# Minibinder variants against a MutS-like domain protein

The target is a DNA mismatch repair protein MutS-like N-terminal domain-containing protein from Bacteroidales.

Target sequence: MNGKPNVEPPWMSLKRLIETRMVEILCKEQGNRKYIRLYGAGEYWHAYEESACQLSRIFTECETALFRHKDYPFPVVMVSIPDSELRTYIRQHIPVCDKPDYKKLLVAELSVSEYRAWHEHAVKEFL

Starting minibinder sequence: GVPLKLSVDIEPKDPKKDVLKELKIIKKKVDKKDAKFVAKIMKELKKTDSRKKQIKIVEKYAEANKKFRHFLSTLLLIFSNN

Predicted starting complex, target first:
Amino acid sequence: MNGKPNVEPPWMSLKRLIETRMVEILCKEQGNRKYIRLYGAGEYWHAYEESACQLSRIFTECETALFRHKDYPFPVVMVSIPDSELRTYIRQHIPVCDKPDYKKLLVAELSVSEYRAWHEHAVKEFL
Amino acid sequence: GVPLKLSVDIEPKDPKKDVLKELKIIKKKVDKKDAKFVAKIMKELKKTDSRKKQIKIVEKYAEANKKFRHFLSTLLLIFSNN
Repeated sequence: MNGKPNVEPPWMSLKRLIETRMVEILCKEQGNRKYIRLYGAGEYWHAYEESACQLSRIFTECETALFRHKDYPFPVVMVSIPDSELRTYIRQHIPVCDKPDYKKLLVAELSVSEYRAWHEHAVKEFL
Repeated sequence: GVPLKLSVDIEPKDPKKDVLKELKIIKKKVDKKDAKFVAKIMKELKKTDSRKKQIKIVEKYAEANKKFRHFLSTLLLIFSNN
């Protein structure tokens, strides 16, 4: 018998992703026009900002969250899809990077103006 | 159409109030069966001001209903910074 049988709840995995990696993730999104970066947590895959914009165009039934924090210059948009939906998609769209908790997909270029309009719209719907 | 949206204040003034607000919003957007499920969560949350009990209530319902698991898991982040 193990002394510490500890299975982490799904929300703790998402909490850890946000608390420990958000700055890194947002830095990688700056200037991102052709990739969707996906981070696995809680049987879902999560994308942020430019990647979230692109993901939401592919998966119109995705789940969206807006995070507000004093340390963020603007609200951060996260888009999430279930692992099962991503697995179906990547059968026909092979990732350029495919790791257990991270995937990178090549997609058609996203203009800065398209991203800015999408972000402004997303934020206004929560205000 | 725009899919279901959830707003999370990472440093909320009143986490219970924010959680109940988001639950009320989703309750209006889902079918009758799902609305009854959400109403049960709201009813239990209203009975306690204990943060530990509030977290356990939402965790219980997230485990009980795969359809709502991610939504409720994301909602739990509202409690995480107090």

Nothing here has been assayed: all structures and effects on binding are a model's predictions.

## 1. H70N

Where H70N is made, the starting binder's predicted affinity climbs. H70, in the binder's fourth helix, rests against target Y44, E63 and S80 and hydrogen-bonds to that serine. Asparagine stays against Y44 and E63 but leaves S80, bonding to E63 instead. A short amide may be better placed than the ring to donate a hydrogen bond to this carboxylate. The mutant becomes the incumbent, the design on which the next substitution is made.

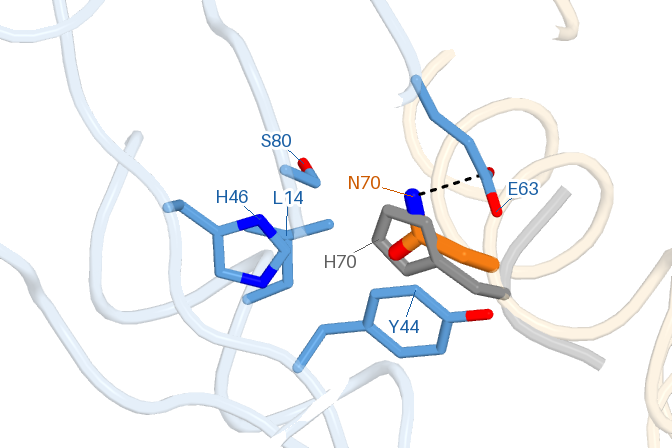
H70N with the old side chain in gray, the new one in orange, and target L14, Y44, H46, E63 and S80 in blue. Throughout, dashed lines are the polar contacts of just the one model drawn; the text follows the consensus of the predictions, so the two can differ.

## 2. L6K

Against the incumbent, L6K is predicted to make a far poorer binder. L6 lies in the binder's first strand, where its backbone hydrogen-bonds to target strand residues T64 and L66. Lysine loses those bonds and touches target L127 instead. Binder L4, I10 and E11 also lose their respective contacts with target T64, H69 and K70, suggesting that the long, charged side chain displaces much of the strand. L6 stays.

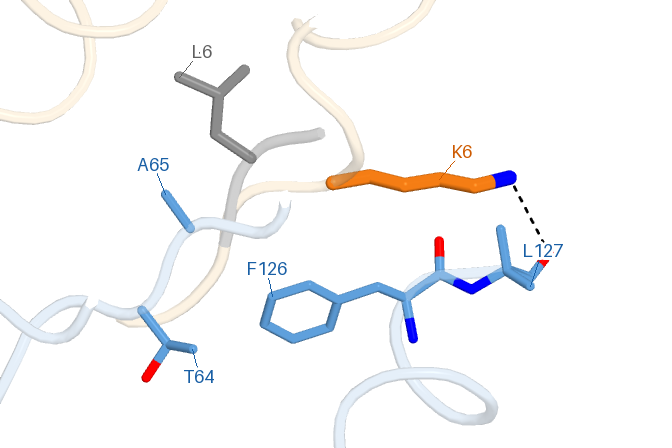
L6K beside target T64, A65, F126 and L127.

## 3. S80E

S80E yields a binder expected to grip the target far less firmly than the incumbent. Binder S80, in the fourth helix, lies against target K15 and hydrogen-bonds to target E19. The mutant cannot be placed reliably on the target, so its contacts are unknown. Repulsion from E19 and the extra bulk of glutamate are plausible causes, but both are conjecture. Serine is retained.

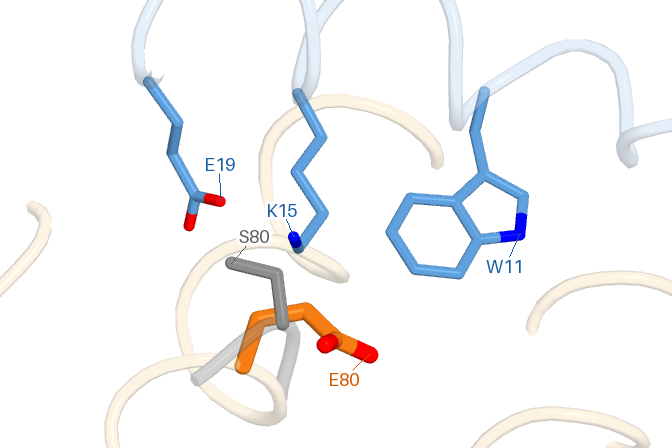
S80E with target W11, K15 and E19.

## 4. S73D

Computed affinity following S73D turns out higher. Binder position 73, in the fourth helix, sits against target W11 as either serine or aspartate, so the contacts do not explain the gain. The somewhat larger polar side chain may simply fit better beside the indole ring. S73D joins H70N in the incumbent.

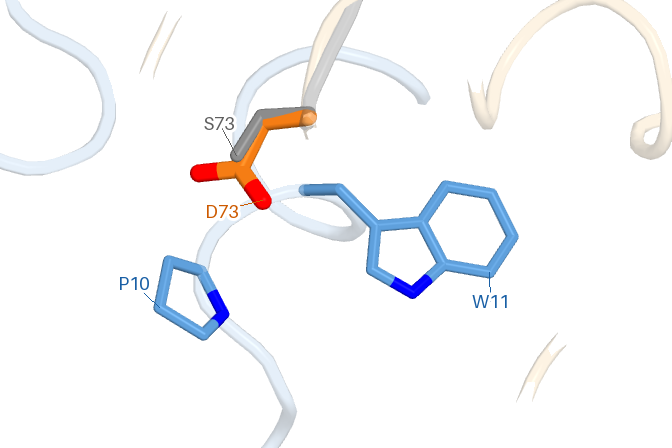
S73D next to target P10 and W11.

## 5. N70Q

With N70Q, the binder's modelled affinity falls sharply. Glutamine still meets target Y44 and E63 and also reaches target S80, but it lacks asparagine's hydrogen bond to E63. Both side chains end in an amide, so the extra methylene probably carries that group out of bonding position. The incumbent keeps N70.

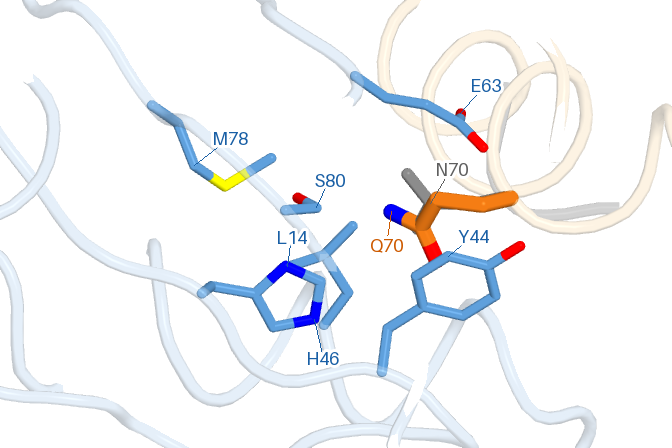
N70Q among target L14, Y44, H46, E63, M78 and S80.

## 6. L6A

L6A is predicted to leave the design a better binder than the incumbent. Alanine makes the same backbone hydrogen bonds to target T64 and L66 as leucine, and no new contact accounts for the improvement. Taken with L6K, this suggests that the position works through its backbone, and that a small side chain lets the two strands settle together more easily. L6A is carried forward.

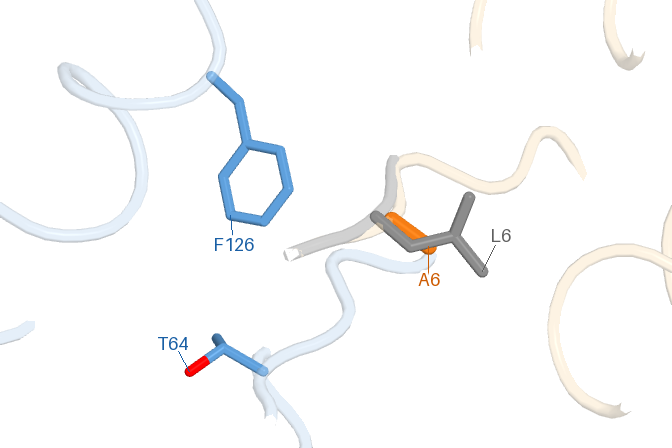
L6A with target T64 and F126.

## 7. L4F

L4F gives a binder expected to hold the target about as firmly as the incumbent does. L4, in the loop leading into the binder's first strand, leans on target E63 and shares a backbone hydrogen bond with target T64. Phenylalanine does both as well, and its ring finds no additional partner. The incumbent is unchanged.

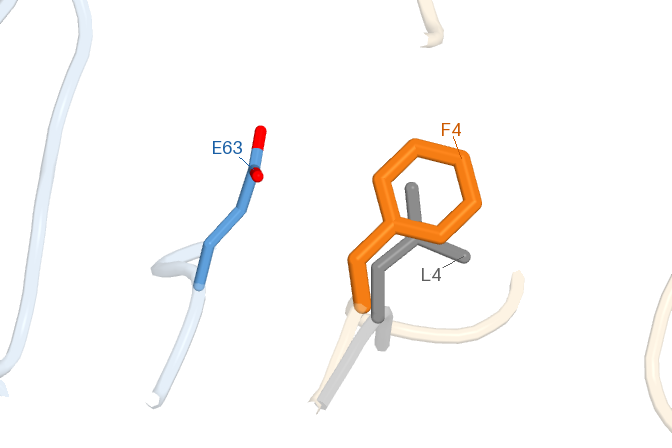
L4F beside target E63.

## 8. N70T

Predicted affinity after N70T comes out much lower. Threonine remains against target Y44 and E63, but its hydrogen bond goes to Y44, whereas asparagine's goes to E63. The two bonds do not appear interchangeable. Threonine's β-branched side chain is also generally less suited to a helix, which may add to the cost. N70 stays.

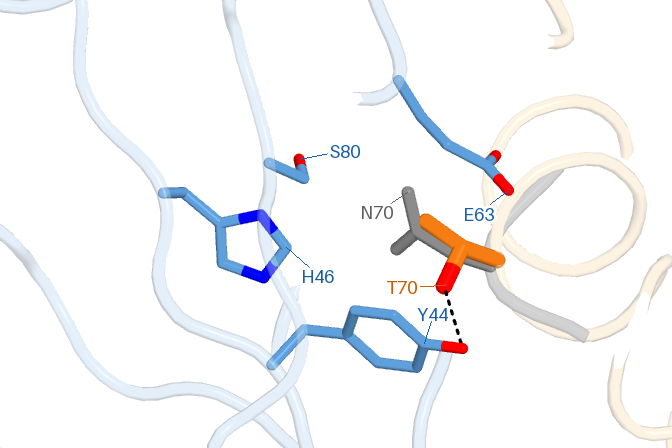
N70T with target Y44, H46, E63 and S80.

## 9. V2I

Where V2I is made, modelled affinity is essentially preserved. Position 2 is in the binder's N-terminal loop, and neither valine nor isoleucine makes lasting contact with the target. Elsewhere, a hydrogen bond from the backbone of binder F71 to target E63 disappears without an evident penalty. The substitution is not carried forward.

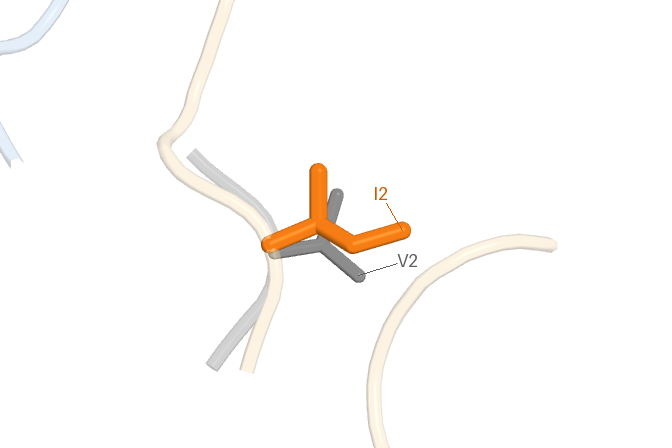
V2I, with no target residue near enough to be drawn.

## 10. L4V

Compared with the incumbent, L4V is predicted to produce a much poorer binder. Valine keeps the backbone hydrogen bond to target T64 but gives up leucine's contact with target E63. Leucine and phenylalanine both reach E63 and fare alike, so this loop position seems to need more length than valine offers. L4 is retained.

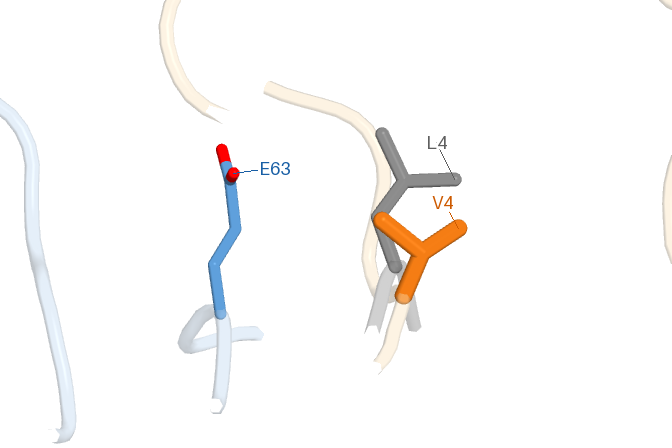
L4V near target E63.

## 11. I10L

I10L yields a binder computed to grip the target more firmly than the incumbent. I10, in the loop after the binder's first strand, nestles against target F67, H69 and Y72, with a backbone hydrogen bond to target R68. Leucine keeps all of these and adds target I18, while binder L77 gains a contact with target W11. Moving the side chain's branch farther from the backbone probably fills this largely hydrophobic patch better. The mutant becomes the incumbent.

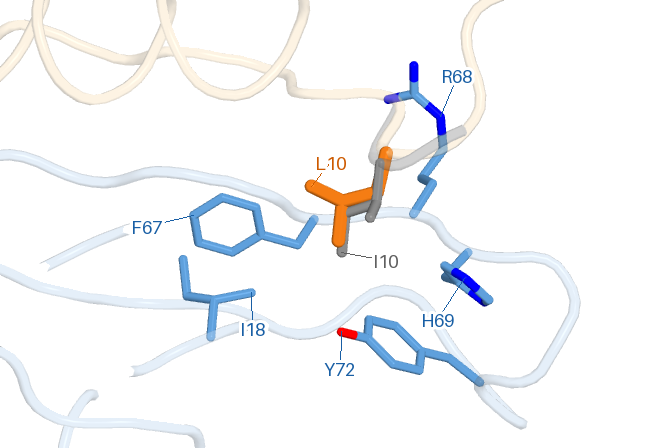
I10L among target I18, F67, R68, H69 and Y72.

## 12. S7L

Expected affinity following S7L is about unchanged. S7, in the binder's first strand, hydrogen-bonds to target R68 and touches target F126. Leucine exchanges that bond for packing against target L66 and R68, still touching F126, and binder D9 gains a salt bridge to R68. These gains may roughly offset the lost hydrogen bond. The incumbent keeps S7.

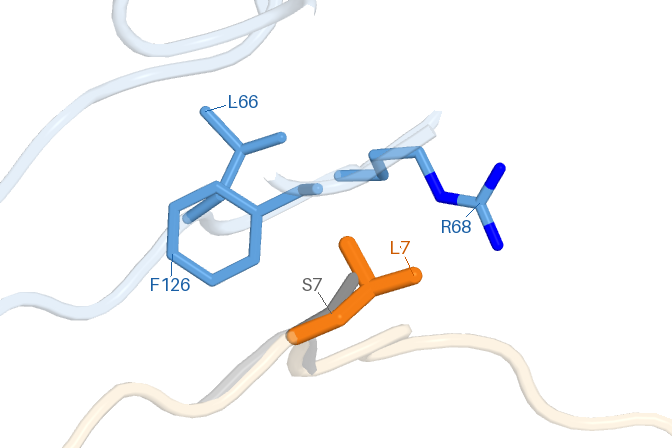
S7L with target L66, R68 and F126.

## 13. V8I

With V8I, the binder's predicted affinity holds about level. At this strand position, both valine and isoleucine form backbone hydrogen bonds with target L66 and R68 and lie against target F67. Both are β-branched, hydrophobic residues well suited to a strand, and the added carbon reaches nothing new. V8 stays.

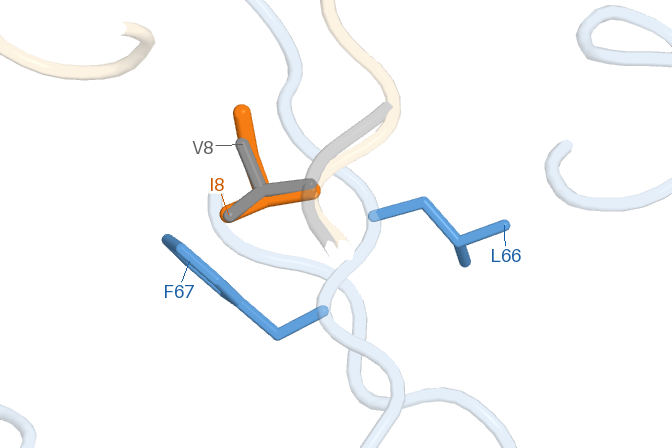
V8I beside target L66 and F67.

## 14. D73N

Against the incumbent, D73N is predicted to leave binding much the same. Asparagine rests on target W11 just as aspartate does. The two are similar in shape but differ in charge, so the earlier gain over serine more likely reflects size or shape than negative charge. D73 is retained.

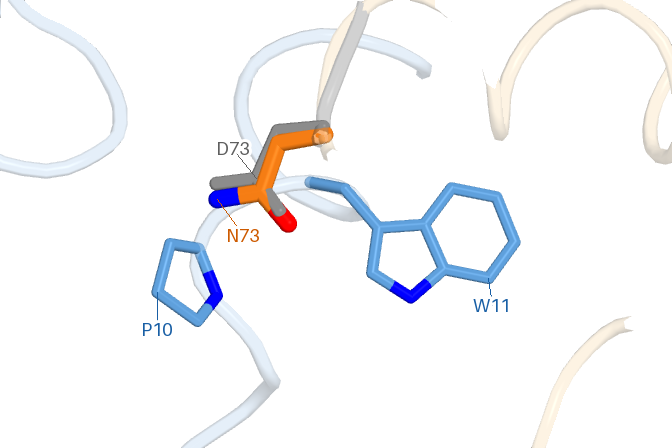
D73N next to target P10 and W11.

## 15. E63A

E63A gives a binder modelled to hold the target about as firmly as the incumbent. This is the binder's own E63, in its third helix, and neither it nor the alanine has a persistent partner on the target. Removing the carboxylate therefore appears to cost the interface little. The incumbent stands.

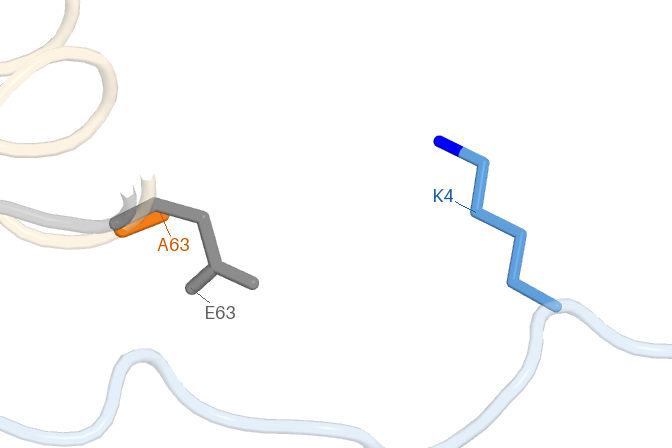
Binder substitution E63A with target K4.

## 16. N70I

Computed affinity following N70I turns out lower. Isoleucine touches target H46 as well as Y44 and E63, but its hydrocarbon side chain cannot replace asparagine's hydrogen bond to E63. Binder F71 also loses its backbone bond to target E63, and binder L77 its contact with target W11. The added packing apparently fails to make up for these losses, and N70 stays.

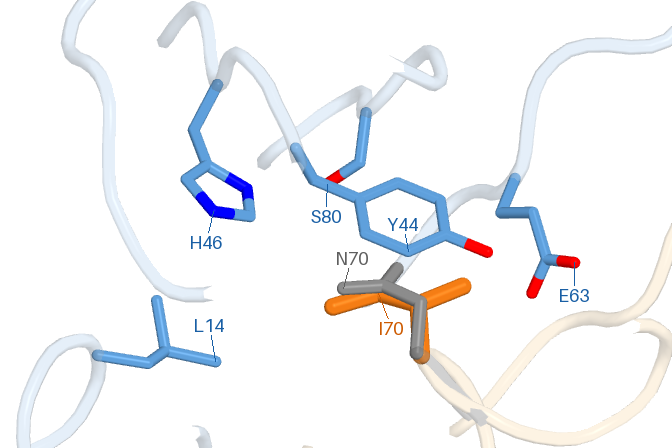
N70I among target L14, Y44, H46, E63 and S80.

## The best design and what the target wants

The best design overall is L6A/I10L/H70N/S73D. It is predicted to bind far better than the starting binder, and its interface is modelled with confidence.

Final sequence: GVPLKASVDLEPKDPKKDVLKELKIIKKKVDKKDAKFVAKIMKELKKTDSRKKQIKIVEKYAEANKKFRNFLDTLLLIFSNN

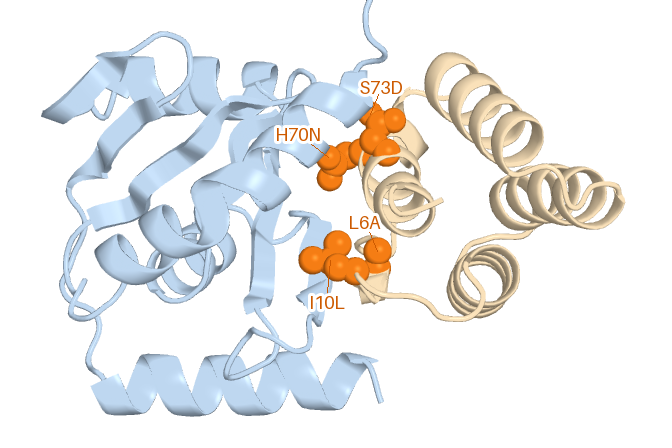
The whole final complex, with the target in pale blue, the binder in pale orange and the side chains of L6A/I10L/H70N/S73D as orange spheres.

The predictions favor a binder that pairs its backbone with target T64, L66 and R68, using binder positions 4, 6, 8 and 10. Position 4 does best with a side chain long enough to reach target E63, such as leucine or phenylalanine. Position 6 prefers the small alanine, and position 8 accepts valine or isoleucine against target F67. At position 10, leucine is favored over isoleucine and extends to target I18. Serine and leucine serve about equally at position 7, while binder K5 and E11, both untested, form salt bridges with target E125 and K70.

The binder's fourth helix supplies most of the remaining interface. The predictions favor asparagine at position 70, the only residue tried there that hydrogen-bonds to target E63, and aspartate or asparagine at position 73 against target W11. Binder L76 and L77, also untested, provide hydrophobic packing around that tryptophan.

The choices to avoid, on these predictions, are valine at binder position 4, lysine at 6, glutamine, threonine or isoleucine at 70, and glutamate at 80, where the small, neutral serine sits beside target E19. The substitutions tried at positions 2 and 63, which lack lasting target contacts, offer no predicted gain.